# Designing a nanobody against bacterial thioredoxin

Target, bacterial thioredoxin: MKMVKYVESIDEFKEYVGSGKVVMDFYAEWCGPCKMLTPVLEEVSKKLEGQVRIVKCDIDKFPEIASAFKVMSVPTLIYFQDGKAITAMSGYMPEPQLLNWISEAQKKAA

Starting nanobody, numbered sequentially along its chain: DVQLQASGGGSVQAGGSLRLSCVASQNIELMLNLGWYRQVPGSQRERVALIKVKNIEYAGSVEGRFTISRDNAKNSIYLQMNNLKPEDSAVYYCRAGRLDDYWGQGTQVTVSS

The two are predicted to dock like this:
Amino acid sequence: MKMVKYVESIDEFKEYVGSGKVVMDFYAEWCGPCKMLTPVLEEVSKKLEGQVRIVKCDIDKFPEIASAFKVMSVPTLIYFQDGKAITAMSGYMPEPQLLNWISEAQKKAA
Amino acid sequence: DVQLQASGGGSVQAGGSLRLSCVASQNIELMLNLGWYRQVPGSQRERVALIKVKNIEYAGSVEGRFTISRDNAKNSIYLQMNNLKPEDSAVYYCRAGRLDDYWGQGTQVTVSS
């Protein structure tokens, strides 16, 4: 069972965000706060297994995706539900805050 | 901002065909919701066709007669309208979006009996 998934192509990105509930983490390899966020995302992914999928997208590998979604800084999280981008936030947050943000994003999508 | 330019409307007799085009000012490859809507005066704008990531949805009244498509290289979406009926007469609007939604200016379709 894989914990957090990584976008490997534009087609794969579209598959991930095209249905269901997804948090997309836009990150870069050089980004210190992104590295701090990764273990938080792994824990949240475990807690939300079967409910919300967490996926990571490298902005240097996919600058066209980052540009299309107006990602101006890293890390940036965008919540997608049923193929629609609902809300975004930037910066590191610890697990309790991330879980709350996801819960609020789901309410906004309802 | 994304600018959308709709065209291809006109007058046609019932049973005829028209092809609508909508050209975006930016790349549409990563837009998640591309669609056509229509509106008659005094009514709400109604969804006609929508390209979603995994499927294409049509309003029941146009299913089997209309086909939505896209051409990413031309930043365009199209609506092929066949076997047109007088009740299809409306202003047709294209829609595209990622985080925000953008609308075309509309193109008039008039179908006479």

All structures and binding outcomes here were computed, and none was measured.

## Candidate 1

Once histidine was put in place of the binder's Leu32, in CDR1, the predicted interaction was undermined. Neither version had a reliable placement on the target, so contacts could not explain the difference. The starting sequence remained the working design.

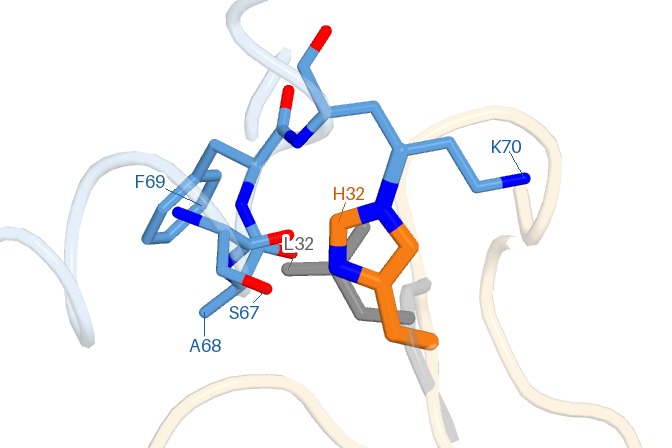
Histidine in place of Leu32 near target Ser67 to Lys70, with the old side chain gray, the new one orange and target residues blue. These views use one predicted model apiece and draw its polar contacts as dashes; only those that persist from model to model count as bonds in the text.

## Candidate 2

The binder was altered by leucine in place of Glu29 and tyrosine in place of Leu30, both in CDR1. Its predicted grip was thereby loosened. Again there was no trustworthy pose to interpret, and both changes were dropped.

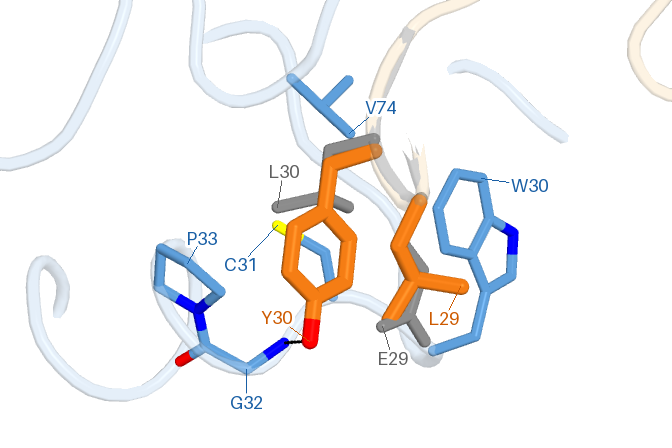
Leucine at 29 and tyrosine at 30, with target Trp30, Pro33 and Val74.

## Candidate 3

Alanine in place of Leu99, in CDR3, appeared highly beneficial to predicted binding. A credible pose emerged, with Ala99 resting against the target's Phe69. A methyl group plausibly let the loop approach more closely than a branched leucine could. This became the working design.

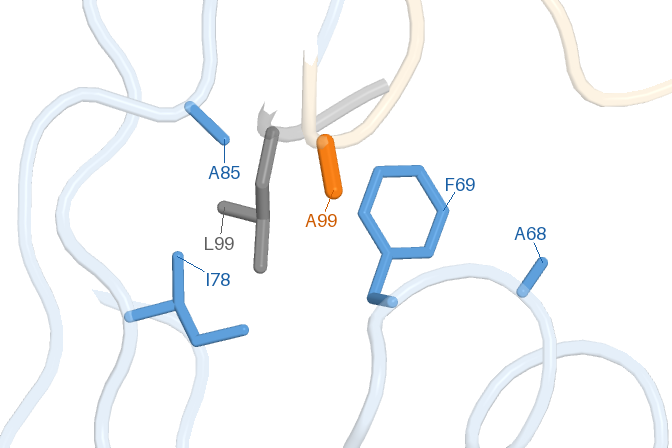
Alanine in place of Leu99, with target Ala68 and Phe69.

## Candidate 4

With asparagine in place of Glu29 and proline in place of Leu30, the modelled complex was likely far looser. Glu29 had made a backbone hydrogen bond to target Lys14, while Leu30 had nestled against target Ile10, Lys14, Ile65 and Ala68. The pose became uncertain, and neither change could be blamed individually. Both were discarded.

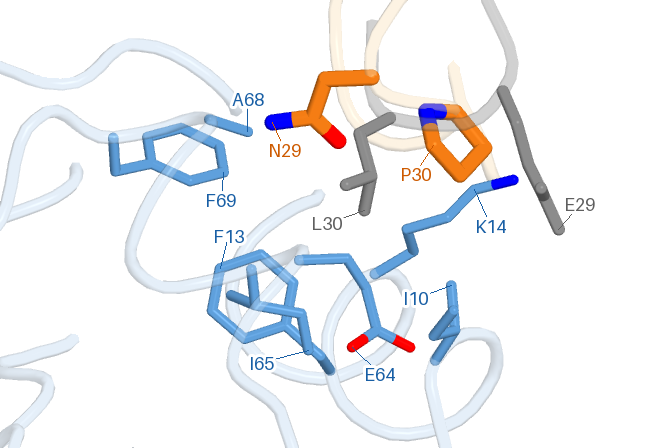
Asparagine at 29 and proline at 30, with target Ile10, Lys14, Ile65 and Ala68.

## Candidate 5

Once leucine stood in place of Val53 (CDR2) and alanine in place of Arg98 (CDR3), the predicted interaction was severely undermined. Val53 had lain against target Lys14, Glu15 and Gly18. Arg98 had touched target Ala68 and Phe69 and hydrogen-bonded to the Ala68 backbone. Crowding at 53 or the loss of that bond might explain why no dependable pose remained. The pair was set aside.

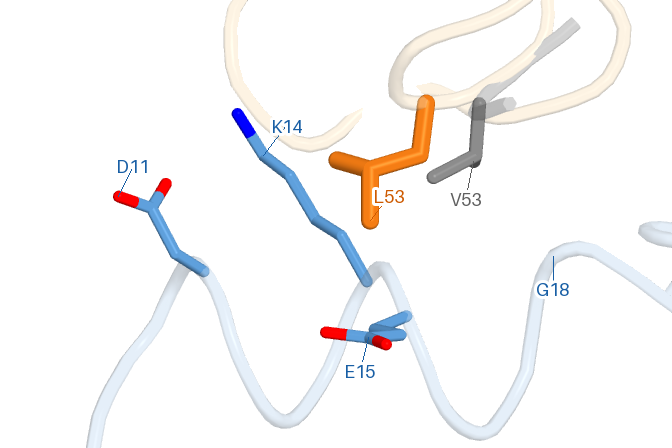
Leucine in place of Val53, with target Lys14, Glu15 and Gly18.

## Candidate 6

The binder received tryptophan in place of Arg98 and serine in place of Ala99. Its predicted grip was thereby greatly loosened, leaving no clear pose. Both original residues had contacted target Phe69, and a bulky ring or a polar hydroxyl may have fitted poorly there. Neither was kept.

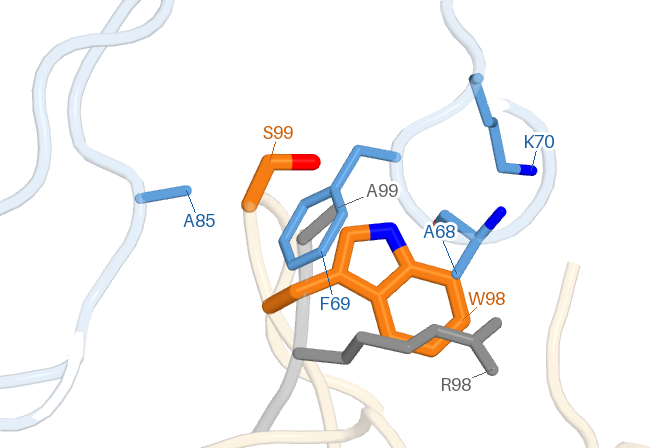
Tryptophan at 98 and serine at 99, with target Ala68, Phe69 and Lys70.

## Candidate 7

Proline in place of Leu30, together with leucine in place of Val53, appeared strongly detrimental to predicted binding. The original residues had flanked target Lys14, and without them the placement was unreliable. Both changes had now featured in two unfavorable pairs, but neither had been tested alone. The working design stood.

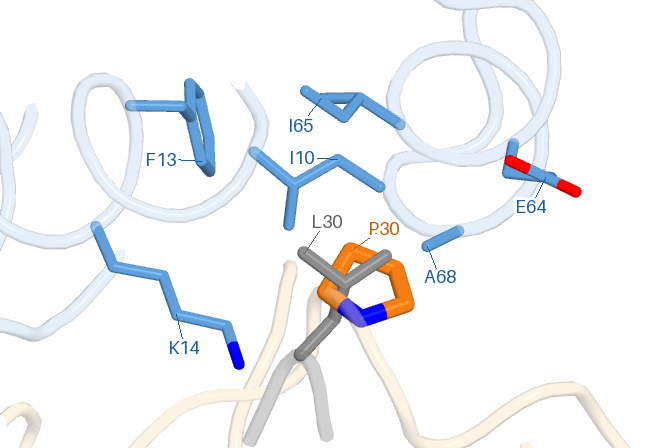
Proline in place of Leu30, with target Ile10, Lys14, Ile65 and Ala68.

## Candidate 8

With methionine in place of Leu34 (CDR1) and alanine in place of Arg98, the modelled complex was likely tighter. Position 34 had no lasting target contact before or after. Ala98 gave up arginine's hydrogen bond but still touched target Ala68 and Phe69.

Elsewhere, binder Lys54 gained a hydrogen bond to target Ser19, and Ala99 reached target Lys70. The binder's Arg70 no longer sat near the similarly charged target Lys14, although the Glu29 hydrogen bond and Leu32's contact with target Phe80 were lost. Credit could not be divided, but Arg98 was evidently dispensable here, which cast suspicion on Leu53 in candidate 5. Both changes entered the working design.

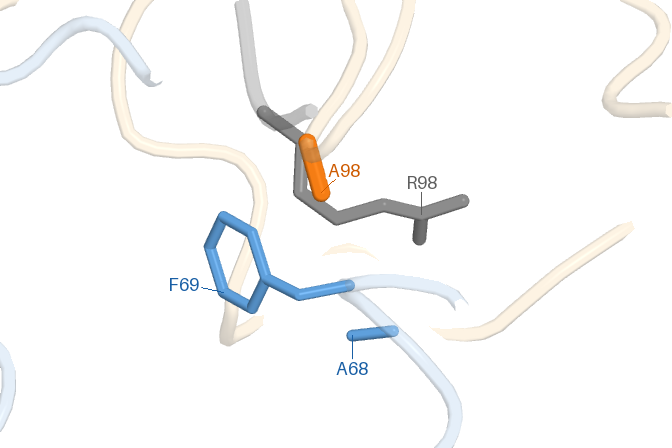
Alanine in place of Arg98, with target Ala68 and Phe69.

## Candidate 9

Once arginine was put in place of Lys54 (CDR2) and aspartate in place of Ala99, the predicted interaction was badly undermined. Arg54 retained the salt bridge to target Glu15 but lost contact with target Ser19. Asp99 formed a salt bridge with target Lys70 but left Phe69, while Ala98 left target Ala68. The new charge pair apparently could not repay these losses, and both changes were rejected.

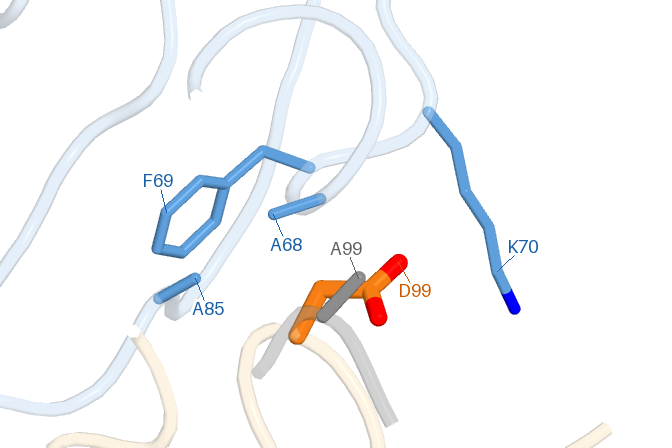
Aspartate in place of Ala99, with target Ala68, Phe69 and Lys70.

## Candidate 10

The binder was given alanine in place of Leu32 and glutamine in place of Tyr102, in CDR3. Its predicted grip was thereby much loosened, and the pose became doubtful. Leu32 had pressed against target Lys14, Phe69 and Gly83, whereas Tyr102 had only grazed target Lys70. Lost hydrophobic bulk at 32 was thus the likelier cause, though it was not isolated. Neither change was retained.

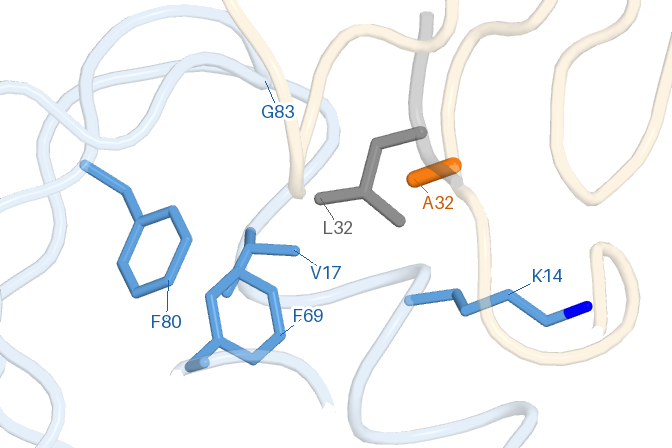
Alanine in place of Leu32, with target Lys14, Phe69 and Gly83.

## Candidate 11

Proline in place of Leu30, this time alone, appeared beneficial to predicted binding. It kept leucine's current contacts with target Glu64, Ile65 and Ala68, giving up Phe13. Glu29 regained its backbone bond to target Lys14, Leu32 returned to target Phe80, and Val53 touched target Glu15. Binder Arg95 moved away from the positive charge of target Lys84, while Lys54 lost its salt bridge and hydrogen bond.

Proline restricts the backbone and may have settled CDR1 into a suitable shape. Its earlier setbacks could have reflected the accompanying changes or the different parent sequence. It joined the working design.

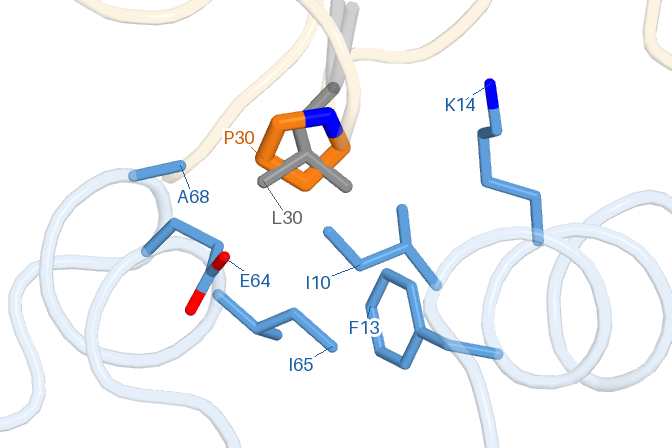
Proline in place of Leu30, with target Phe13, Glu64, Ile65 and Ala68.

## Candidate 12

With asparagine in place of Glu29, the modelled complex was likely far looser and had no secure pose. Glu29 had touched target Ile10 and bonded through its backbone to target Lys14, but also lay near the negative target Asp11. Removing that repulsion might have been expected to help, and asparagine can form the same backbone bond, so the contacts did not readily explain the result. Glutamate stayed.

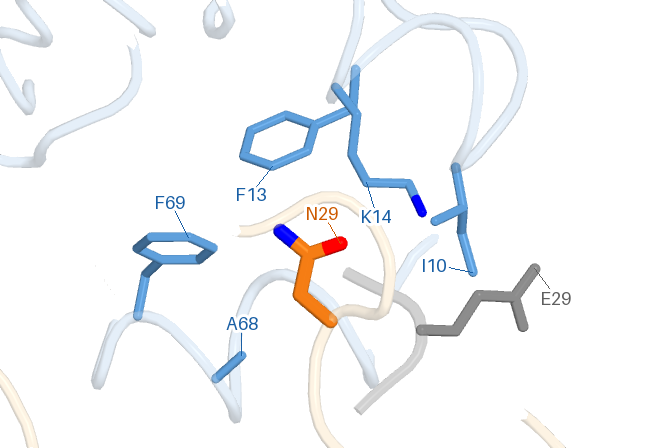
Asparagine in place of Glu29, with target Ile10, Phe13 and Lys14.

## Candidate 13

Once asparagine stood in place of Glu29 and leucine in place of Val53, the predicted interaction was again severely undermined. No convincing pose preserved their contacts around target Lys14. Since Asn29 alone had done comparable harm, this revealed little about position 53. The pair was dropped.

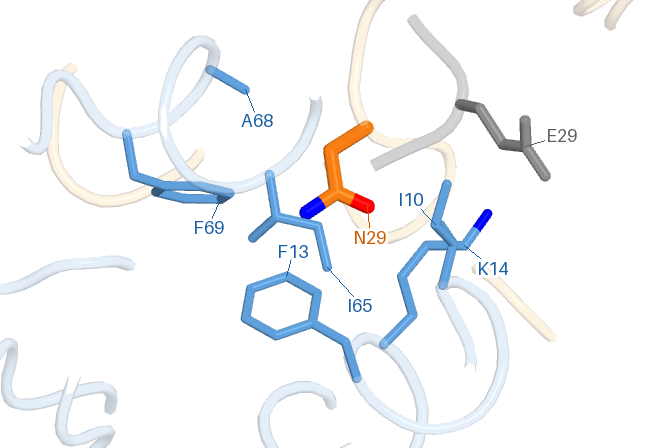
Asparagine in place of Glu29, with target Ile10, Lys14 and Ile65.

## Candidate 14

The binder was altered by glutamine in place of Ala99. Its predicted grip was thereby sharply loosened. Gln99 still touched target Phe69 but lost alanine's contact with target Lys70 and its backbone-to-backbone hydrogen bond with target Ala68.

Binder Asp100 and Tyr102 gained polar bonds to target Lys70, but Asn33 lost its hydrogen bond to target Gly83 and Asp101 its salt bridge to target Lys84. The longer, polar side chain probably displaced the loop. Alanine was kept.

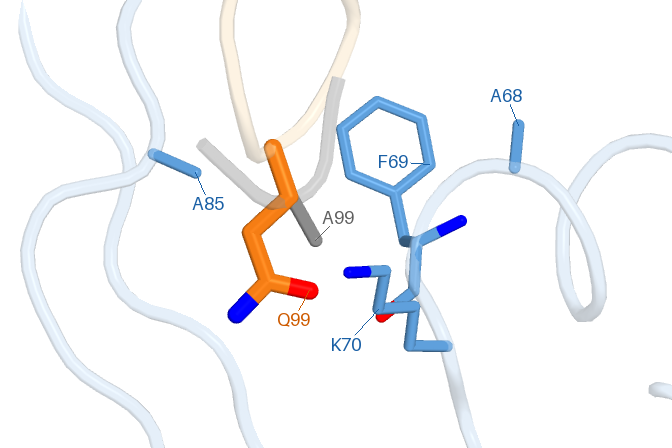
Glutamine in place of Ala99, with target Ala68, Phe69 and Lys70.

## Candidate 15

Glutamate in place of Asn33, in CDR1, appeared detrimental to predicted binding. Asn33 had hydrogen-bonded to the backbone of target Gly83, whereas Glu33 made no stable contact, perhaps because a carboxylate cannot donate a hydrogen bond. The Asp101 salt bridge also disappeared. New bonds from binder Gln26 to target Ser67 and from Asp100 to target Lys70 apparently did not compensate, and Asn33 remained.

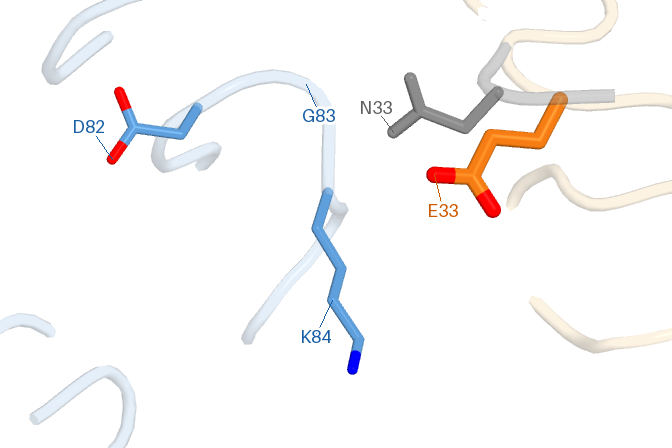
Glutamate in place of Asn33, with target Asp82, Gly83 and Lys84.

## Candidate 16

With asparagine in place of Glu29 and glutamate in place of Asn33, the modelled complex was likely far looser. The original residues had tied CDR1 to target Lys14 and Gly83, and no reliable pose survived their replacement. Each change had been unfavorable alone, and neither rescued the other. Both were discarded.

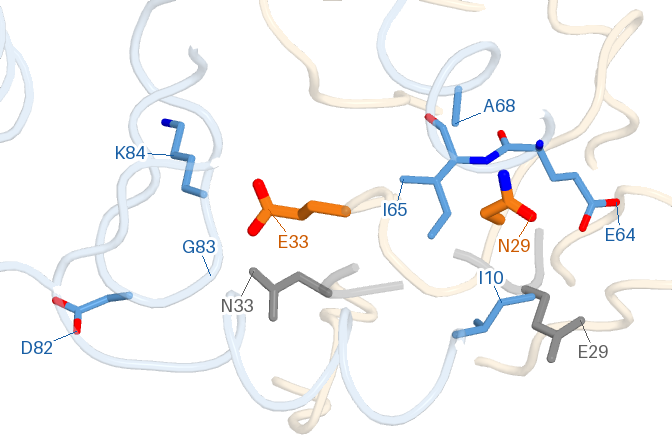
Asparagine at 29 and glutamate at 33, with target Ile10, Asp82, Gly83 and Lys84.

## What the predictions favored

Candidate 11 was the best overall, carrying Pro30, Met34, Ala98 and Ala99. It was predicted to bind far better than the starting nanobody, although its interface was modelled with only moderate confidence.

Final sequence: DVQLQASGGGSVQAGGSLRLSCVASQNIEPMLNMGWYRQVPGSQRERVALIKVKNIEYAGSVEGRFTISRDNAKNSIYLQMNNLKPEDSAVYYCRAGAADDYWGQGTQVTVSS

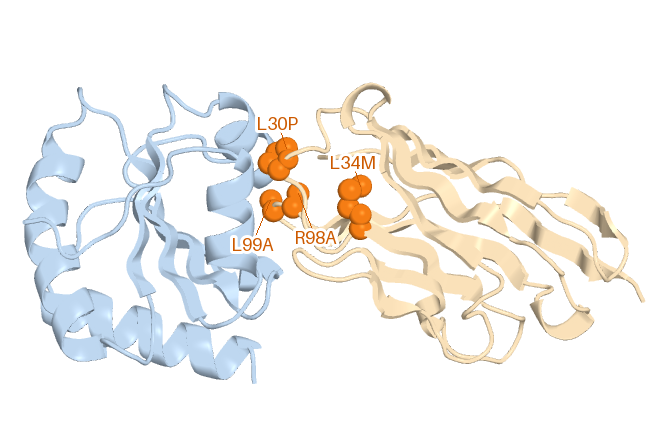
The final complex, with the target pale blue, the binder pale orange and the changed side chains as orange spheres.

The predictions favored close, largely nonpolar packing around the target's Ala68 and Phe69. The clearest preference was a small, nonpolar alanine at binder position 99, whose backbone bonded to Ala68. Alanine also sufficed at 98, though its contribution was never separated from that of Met34. In CDR1, Pro30 suited target Glu64, Ile65 and Ala68, while the hydrophobic Leu32 spanned target Lys14, Val17, Phe69, Phe80 and Gly83. The compact Val53 lay against the target helix bearing Gly18.

Among polar positions, the models favored keeping Glu29 despite the nearby target Asp11, and keeping Asn33 as a hydrogen-bond partner for target Gly83. Binder Asp1 and Asp101 supplied salt bridges to target Lys70 and Lys84, respectively.

The predictions argued against larger or polar side chains at 99, asparagine at 29 and glutamate at 33. Shrinking Leu32 or enlarging Val53 also looked risky, though only in paired changes. A new salt bridge to target Lys70 was no sign of improvement when existing packing or backbone hydrogen bonds were lost along the way.